Side-chain variants of a minibinder against DivK

The target is the bacterial polar-differentiation response regulator DivK: MAVKILIVEDNELNLDMLSRRLQRKGYEVSSAVDGEKGVIMARDEHPDLILMDLSLPVLDGYGATRQLKSDPKTQSIPIIALTAHAMVGDREKAVAAGCDEYEVKPIDLPRLLEKIERLVKKPAE

The starting design is a minibinder of 64 residues: GPLTPAEMRQQDFEYNQIFLEFDQMAEAVEALEGKISKEEVNRKLDEVEAKLDEKYAKMREKFQ

This is the structural model for those sequences.
């Protein structure tokens, strides 16, 4: 079965670009436009990995990550944070919320793919 | 360093323009399905993605 990635991102252009490029690499992709929908979809669809924009409306990506990592049904799902700018404070906040990896926009797809492959192949704790 | 508001607006504009260019090129290649082999379609899409990645790499340097 194809690896399933959930993208949580409110920017339609970013969603479309990432979805198309990941699908071309053989991933199954679903998407949510805010943190609340992202949490619901993660629980319902059980993705293998989540790409979480940290700056989301309604429930931000930090809040969504904390909810997912606190729920036994979703806590094992790897989360890669996506952010507009790499600042030391931002990475520390992402790690504190439970993100497994961190990427800065605009996305460097080869680097993102490397992190995805590593996280979905990593043995469970 | 941190981007100013003007630099952030310019980054957003350039990011969107690069995506729209990629979308147009990818659509043009996909329209060749059935007229050329799937292998050749995939090769052309690899070229389009390489161009996109190159442009994004240059944009990241510009706004560092």

The site on the target has a helical part, where nonpolar L13 and M17 lie among N14, D16 and the arginines R20, R21 and R24. Target loops supply N11, A84, H85, M87 and the stretch from K105 to D108.

All structures and binding effects described here come from computation rather than measurement. Each variant is compared with the parent, meaning the best design up to that point.

1. For the binder carrying Y56F + M59E, association with the target is predicted to be favored over that of the parent. The starting design cannot be placed reliably on the target, whereas the variant rests F56, in helix 2, against target M17 and P106. E59 makes no lasting contact. Removing the tyrosine hydroxyl plausibly suits this nonpolar patch, although the two mutations are not tested separately. The variant becomes the parent.

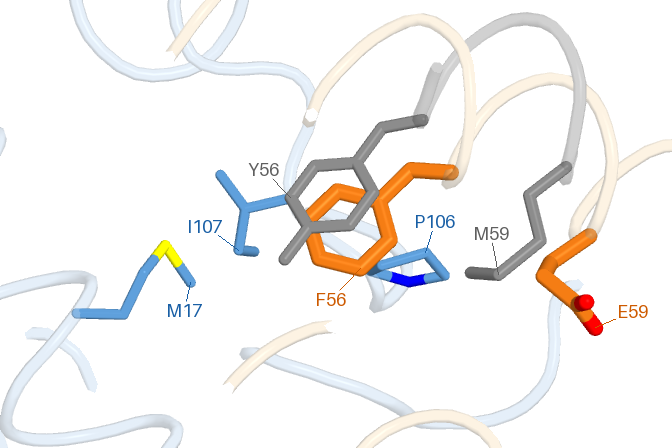
Y56F + M59E with target M17, P106 and I107; old side chains are gray, new ones orange and target residues blue. In every panel, a dashed line is a polar contact in that particular model; a bond that most other predictions lack is treated as absent in the text.

2. In silico, Y15M + F19L should raise affinity greatly. Both helix 1 positions keep their partners: target P106 for residue 15, and target L13, N14 and M17 for residue 19. Elsewhere, binder F22 gains packing against target R20, and binder R60 hydrogen-bonds to the backbone of target I107. Slimmer side chains may let the helices settle more closely. Both mutations are carried forward.

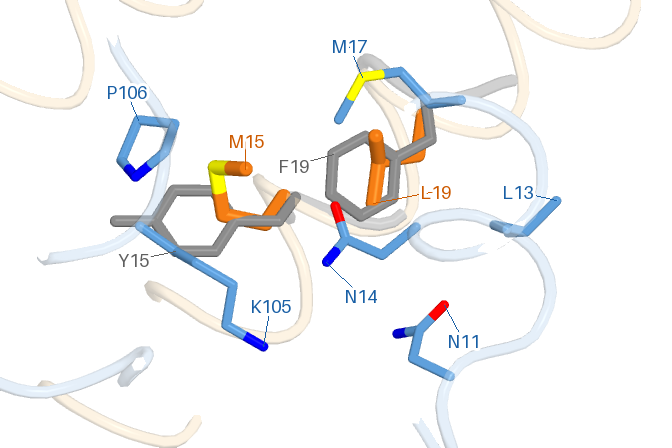
Y15M + F19L with target N11, L13, N14, M17, K105 and P106.

3. The binder bearing F56D + F63M is predicted to underperform the parent by a wide margin. It no longer has a dependable binding mode. In the parent, F63 has no stable partner while F56 covers target M17 and P106, so a carboxylate facing that nonpolar patch is the likelier cause. The parent is kept.

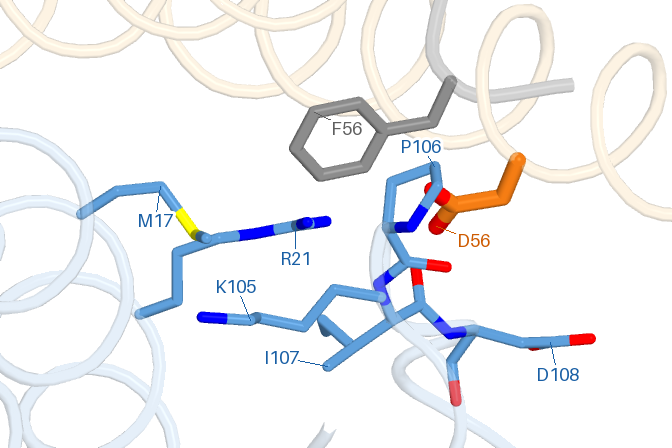
F56D, with the variant laid onto the parent's pose, beside target M17, R21, K105, P106, I107 and D108.

4. E27D + F56S appears to impair modelled binding. D27, in helix 1, preserves the salt bridge to target R20. S56 still touches target P106 but no longer reaches M17, and binder R60 loses its bond to the target I107 backbone. Serine is probably too small and polar to replace the ring, and neither mutation is retained.

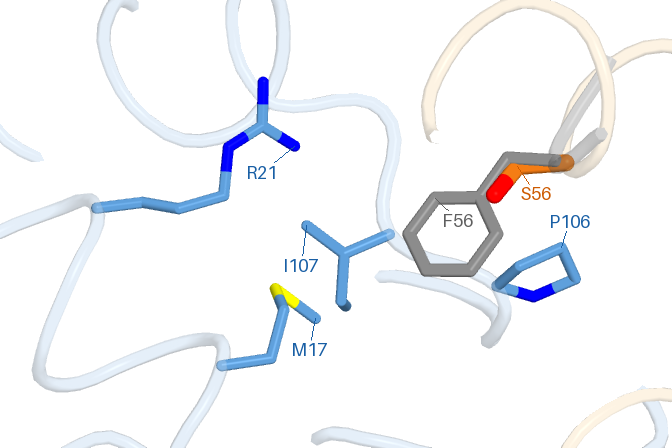
F56S with target M17, R21, P106 and I107.

5. With Q11H + D12T, predicted association is on par with that of the parent. Both original helix 1 residues hydrogen-bond to target H85, and neither replacement holds a contact. These bonds seem to add little, perhaps because water satisfies the same groups about as well. The parent stands.

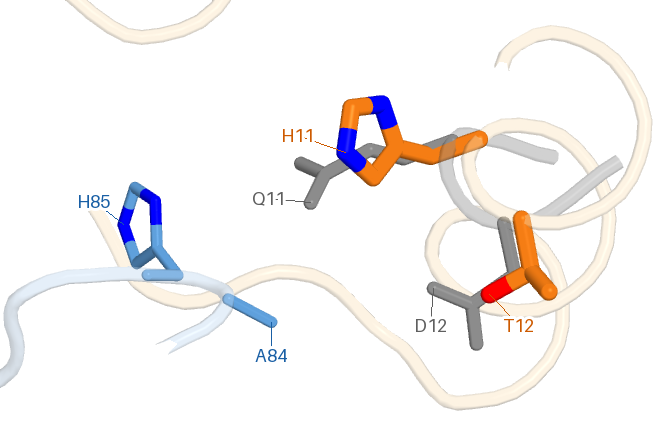
Q11H + D12T with target A84 and H85.

6. By computation, N42M + D53S should lower affinity sharply. In helix 2, residue 42 trades a backbone hydrogen bond with target R24 for packing against target K25. Residue 53 trades a salt bridge with target R21 for a hydrogen bond to target D108. The binder shifts, gaining helix 1 contacts with target M17 and R24 but losing others with N11, L13 and N14. One or both original residues may hold it in register, and both stay.

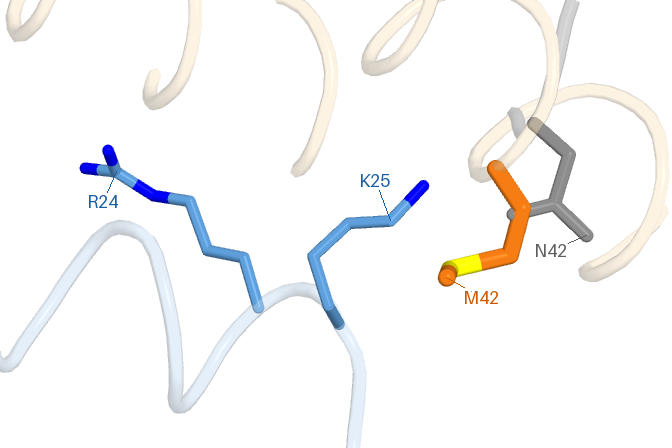
N42M, with the old binder laid onto the new pose, beside target R24 and K25.

7. The binder bearing L19W + F63D is expected to fall far short of the parent. L19 fits against target L13, N14 and M17; tryptophan keeps only M17 and adds a hydrogen bond to target D16. Binder M8 and D12 gain contacts, but F22 separates from target M17 and R20, and binder L52 also leaves M17. Since D63 only grazes target H85, excess bulk at position 19 is the likelier explanation. The variant is set aside.

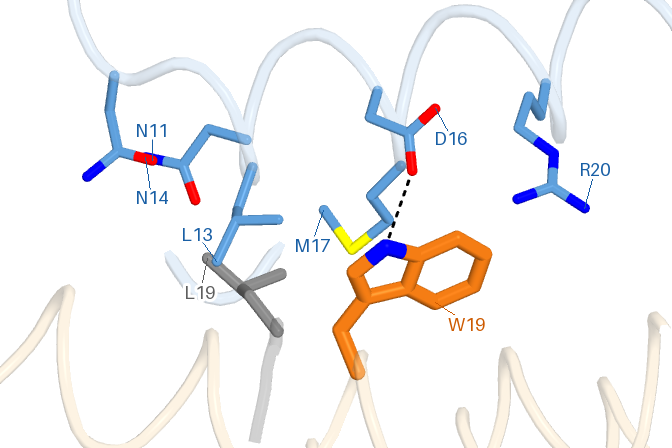
L19W with target N11, L13, N14, D16, M17 and R20.

8. D23K + E59L appears to improve predicted binding. D23, in helix 1, forms a salt bridge with target R20 but sits near the like charge of target D16. Lysine gives up the bridge and lies against D16. In helix 2, L59 packs against target P106, which glutamate only brushed. Binder M15, F22 and E49 gain packing, while Q11 and R60 lose hydrogen bonds. Relief of repulsion and added nonpolar contact may both contribute. This variant is the new parent.

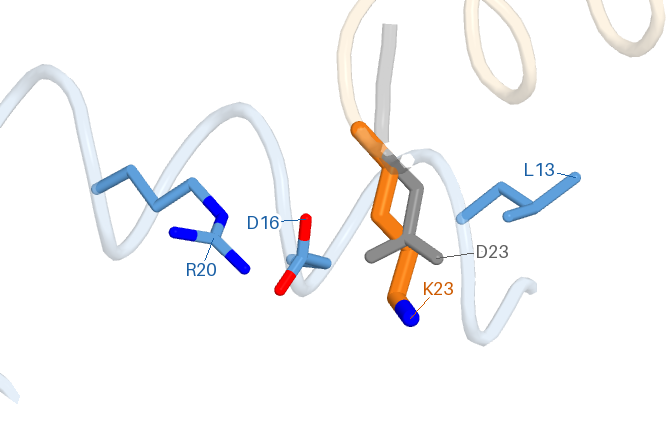
D23K with target L13, D16 and R20.

9. For the binder carrying M8A + E49A, computed association matches that of the parent. A8, in helix 1, still meets target H85. A49, in helix 2, touches target R21 but forfeits the salt bridges to R21 and R24. Those bridges may be dispensable, or offset by new contacts of binder P2 with target V88 and binder R60 with target D108. The parent is unchanged.

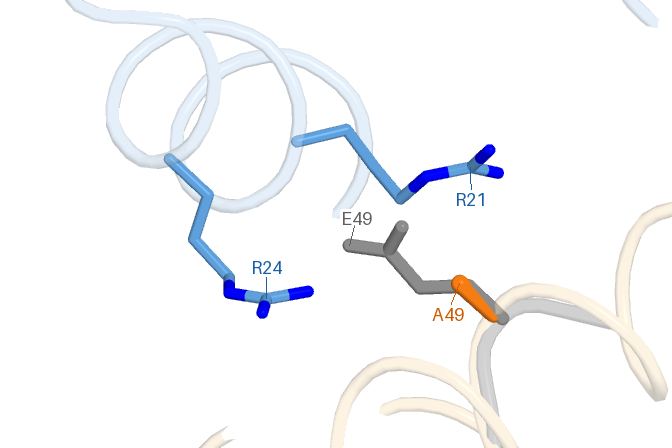
E49A with target R21 and R24.

10. In silico, Q11K + L52I should not appreciably alter affinity. K11 hydrogen-bonds to the backbone of target A84 and K105, where glutamine made only glancing contact. In helix 2, I52 loses the packing of leucine against target M17 and R21. The gain and loss may cancel, or both may be small. Neither mutation is kept.

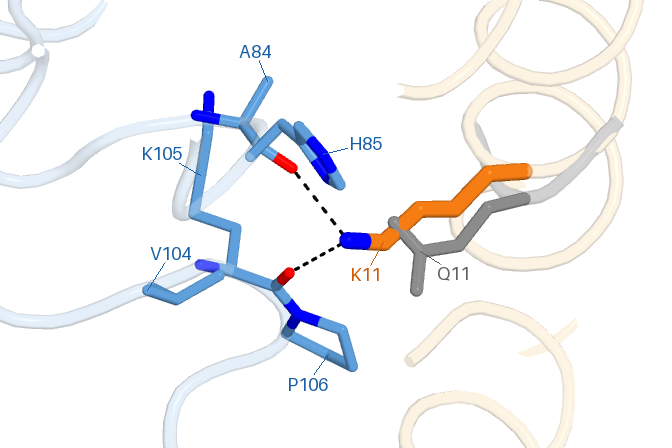
Q11K with target A84, H85, V104, K105 and P106.

11. The binder bearing E30V + L45I is predicted to perform like the parent. V30, in helix 1, cannot form the glutamate's salt bridge with target R20, while I45, in helix 2, lies against target R24 as leucine does. Binder E27 also pairs with target R20, which may make the lost bridge redundant. The parent remains.

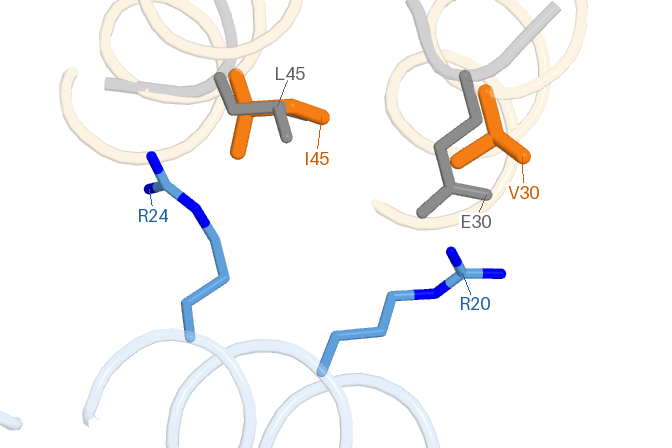
E30V + L45I with target R20 and R24.

12. E49K + F56W appears to impair modelled binding severely. The binder adopts a different pose: residue 49 leaves target R21 and R24 for L13, N14 and M17, and residue 56 leaves target M17 and P106 for L13. The arginines could repel lysine, and tryptophan could be too large for the phenylalanine site, but this pair cannot distinguish the two effects. Both mutations are dropped.

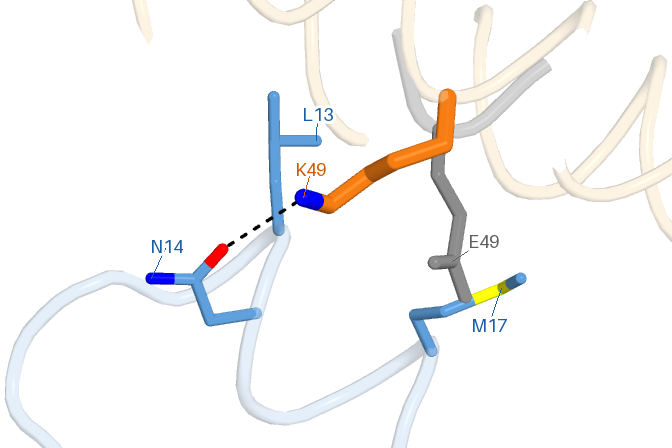
E49K, with the old binder laid onto the new pose, beside target L13, N14 and M17.

13. With L19V + E49F, predicted association is strongly disfavored relative to the parent. The shorter V19 retains target L13 and M17 but misses N14. F49 lies against target M17, R21 and R24 without salt bridges, and binder F22 loses its hold on target M17, R20 and R21. The new ring may displace F22, or valine may seat helix 1 poorly. Added contacts from binder K23 and R60 do not compensate, and the parent is kept.

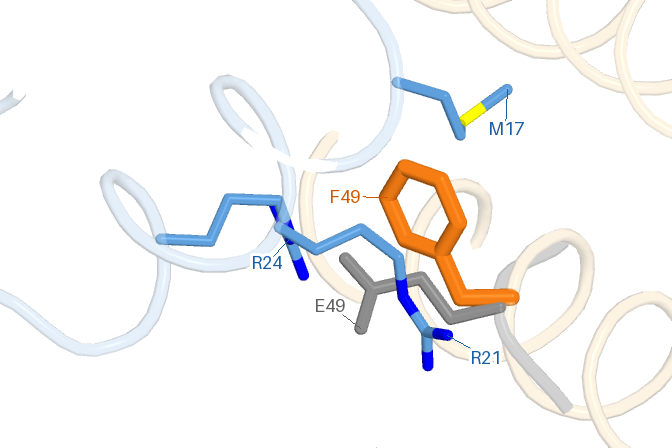
E49F with target M17, R21 and R24.

14. By computation, L45F + E49D should leave affinity about the same. F45 maintains packing against target R24, and D49 keeps the salt bridges to target R21 and R24, although it no longer packs against the latter. Binder N42 loses its backbone hydrogen bond with target R24. Position 45 seems to have room for a ring, and a shorter acid seems sufficient at 49. The variant is not adopted.

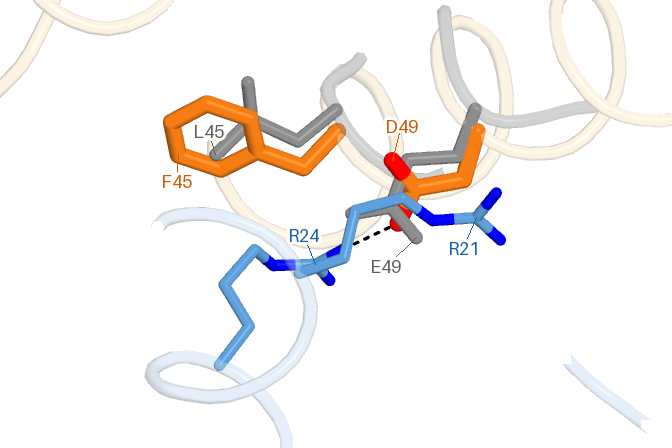
L45F + E49D with target R21 and R24.

15. The binder bearing E27D + N42D is expected to perform much like the parent. D27 still pairs with target R20, and D42 adds a salt bridge to the existing backbone hydrogen bond with target R24. Binder L59 slips off target P106. Another acid may offer little to an arginine already served by binder D46 and E49. The parent stands.

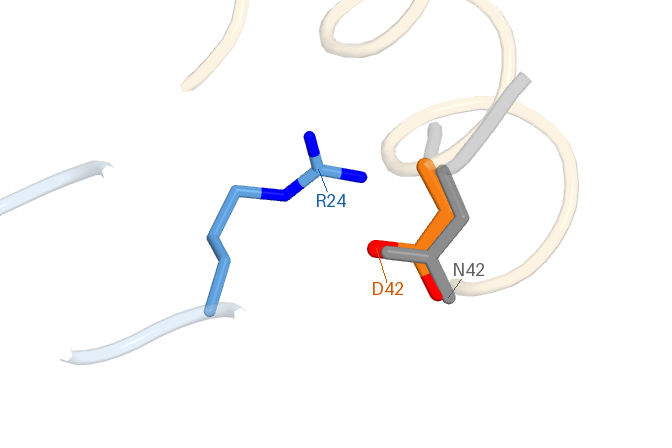
N42D with target R24.

16. Q11S + L52I appears to have no real effect on predicted binding. Like glutamine, S11 only skims the target loops, and I52 again loses target M17 and R21. Binder D12 gains a hydrogen bond to target H85, while binder R60 leaves target D108. Together with variant 10, this suggests that the L52 contacts are not essential. Neither mutation is carried forward.

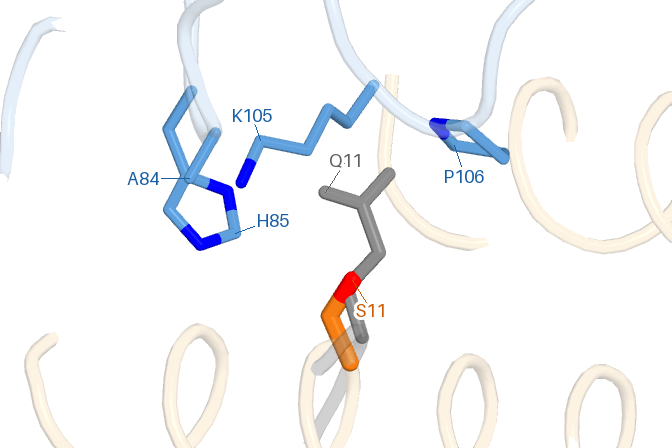
Q11S with target A84, H85, K105 and P106.

17. For the binder carrying E49D + L59F, modelled association is level with that of the parent. D49 again bridges target R21 and R24, and F59 takes over the leucine's contact with target P106. Binder N16 and Q64 gain contacts, M15 loses one and R60 exchanges one. Conserving charge at 49 and nonpolar character at 59 probably explains the tolerance. The parent is retained.

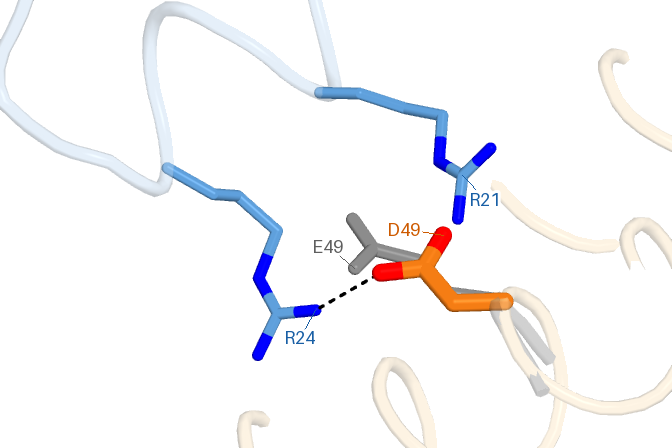
E49D with target R21 and R24.

18. In silico, N42L + R60I should make little difference to affinity. L42 keeps the backbone hydrogen bond with target R24. I60, in helix 2, still rests on target P106 but loses the hydrogen bond to its backbone and the contact with target D108. Binder L59 leaves target P106, while binder Q11 and D12 bond to target H85. The parent stays, and the tolerance of leucine at 42 points tentatively to D53S as the costlier mutation in variant 6.

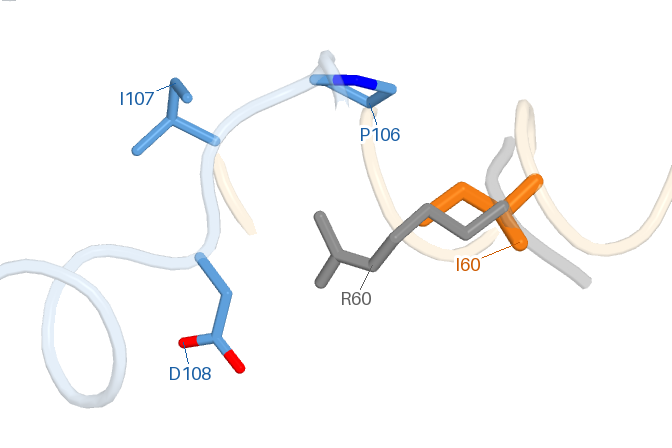
R60I with target P106, I107 and D108.

19. The binder bearing F22L + D46S is predicted to underperform the parent severely. F22, in helix 1, spans target M17, R20 and R21, whereas leucine scarcely reaches M17. In helix 2, S46 reduces a salt bridge with target R24 to a hydrogen bond. Binder A26 also loses target R20, and new bonds from binder R60 do not make up the difference. The lost ring, the lost charge or both may be responsible, and the parent is kept.

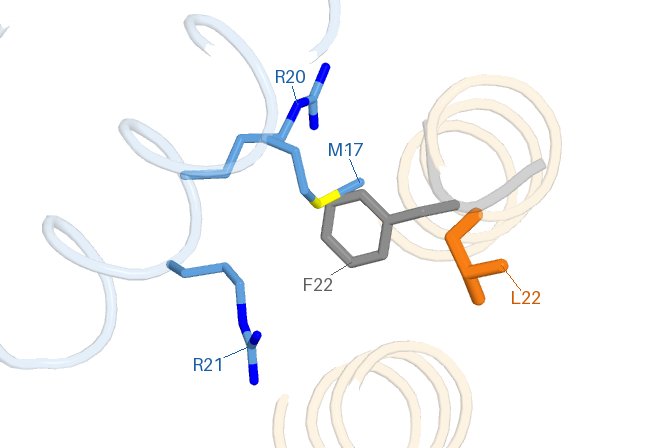
F22L with target M17, R20 and R21.

The best design overall is variant 8, which is predicted to bind far better than the starting design and has a confidently modelled interface. Relative to the start, it carries Y15M + F19L + D23K + Y56F + M59L.

Its sequence is: GPLTPAEMRQQDFEMNQILLEFKQMAEAVEALEGKISKEEVNRKLDEVEAKLDEKFAKLREKFQ

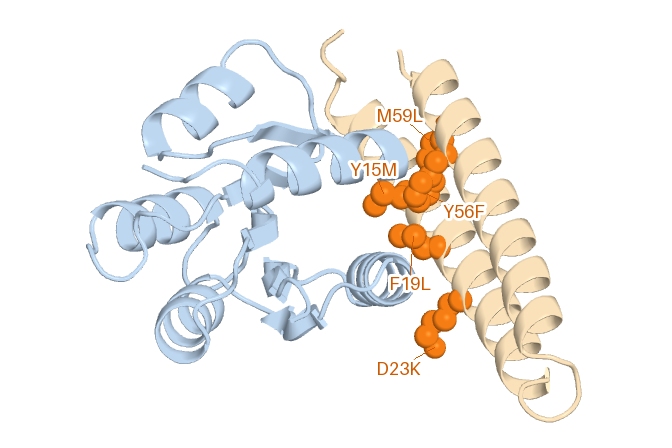
The final complex, with the target pale blue, the binder pale orange and side chains that differ from the start as orange spheres.

The predictions favor a binder that surrounds target M17 with closely fitted nonpolar side chains: leucine at 19 and phenylalanine at 22 and 56. F56 also reaches target P106, where it is joined by binder M15 and by leucine or phenylalanine at 59. Because every variant changes two residues, these preferences for single positions remain inferences.

Around this core, the favored designs complement the target's charges. Binder E27 and E30 face target R20, binder E49 and D53 face target R21, and binder D46 and E49 face target R24. The acids at 46 and 53 are the most prudent to preserve, while those at 30 and 49 seem individually expendable. At binder position 23, next to target D16, lysine appears preferable to an acid. Binder positions 8, 11, 12, 45, 52 and 60 tolerate the replacements tried, with no predicted gain.

The changes to avoid are those found in variants with poorer predicted binding: small polar, charged or oversized residues at 56, tryptophan or valine at 19, loss of the ring at 22, serine at 46 or 53, and a positive charge or aromatic ring at 49.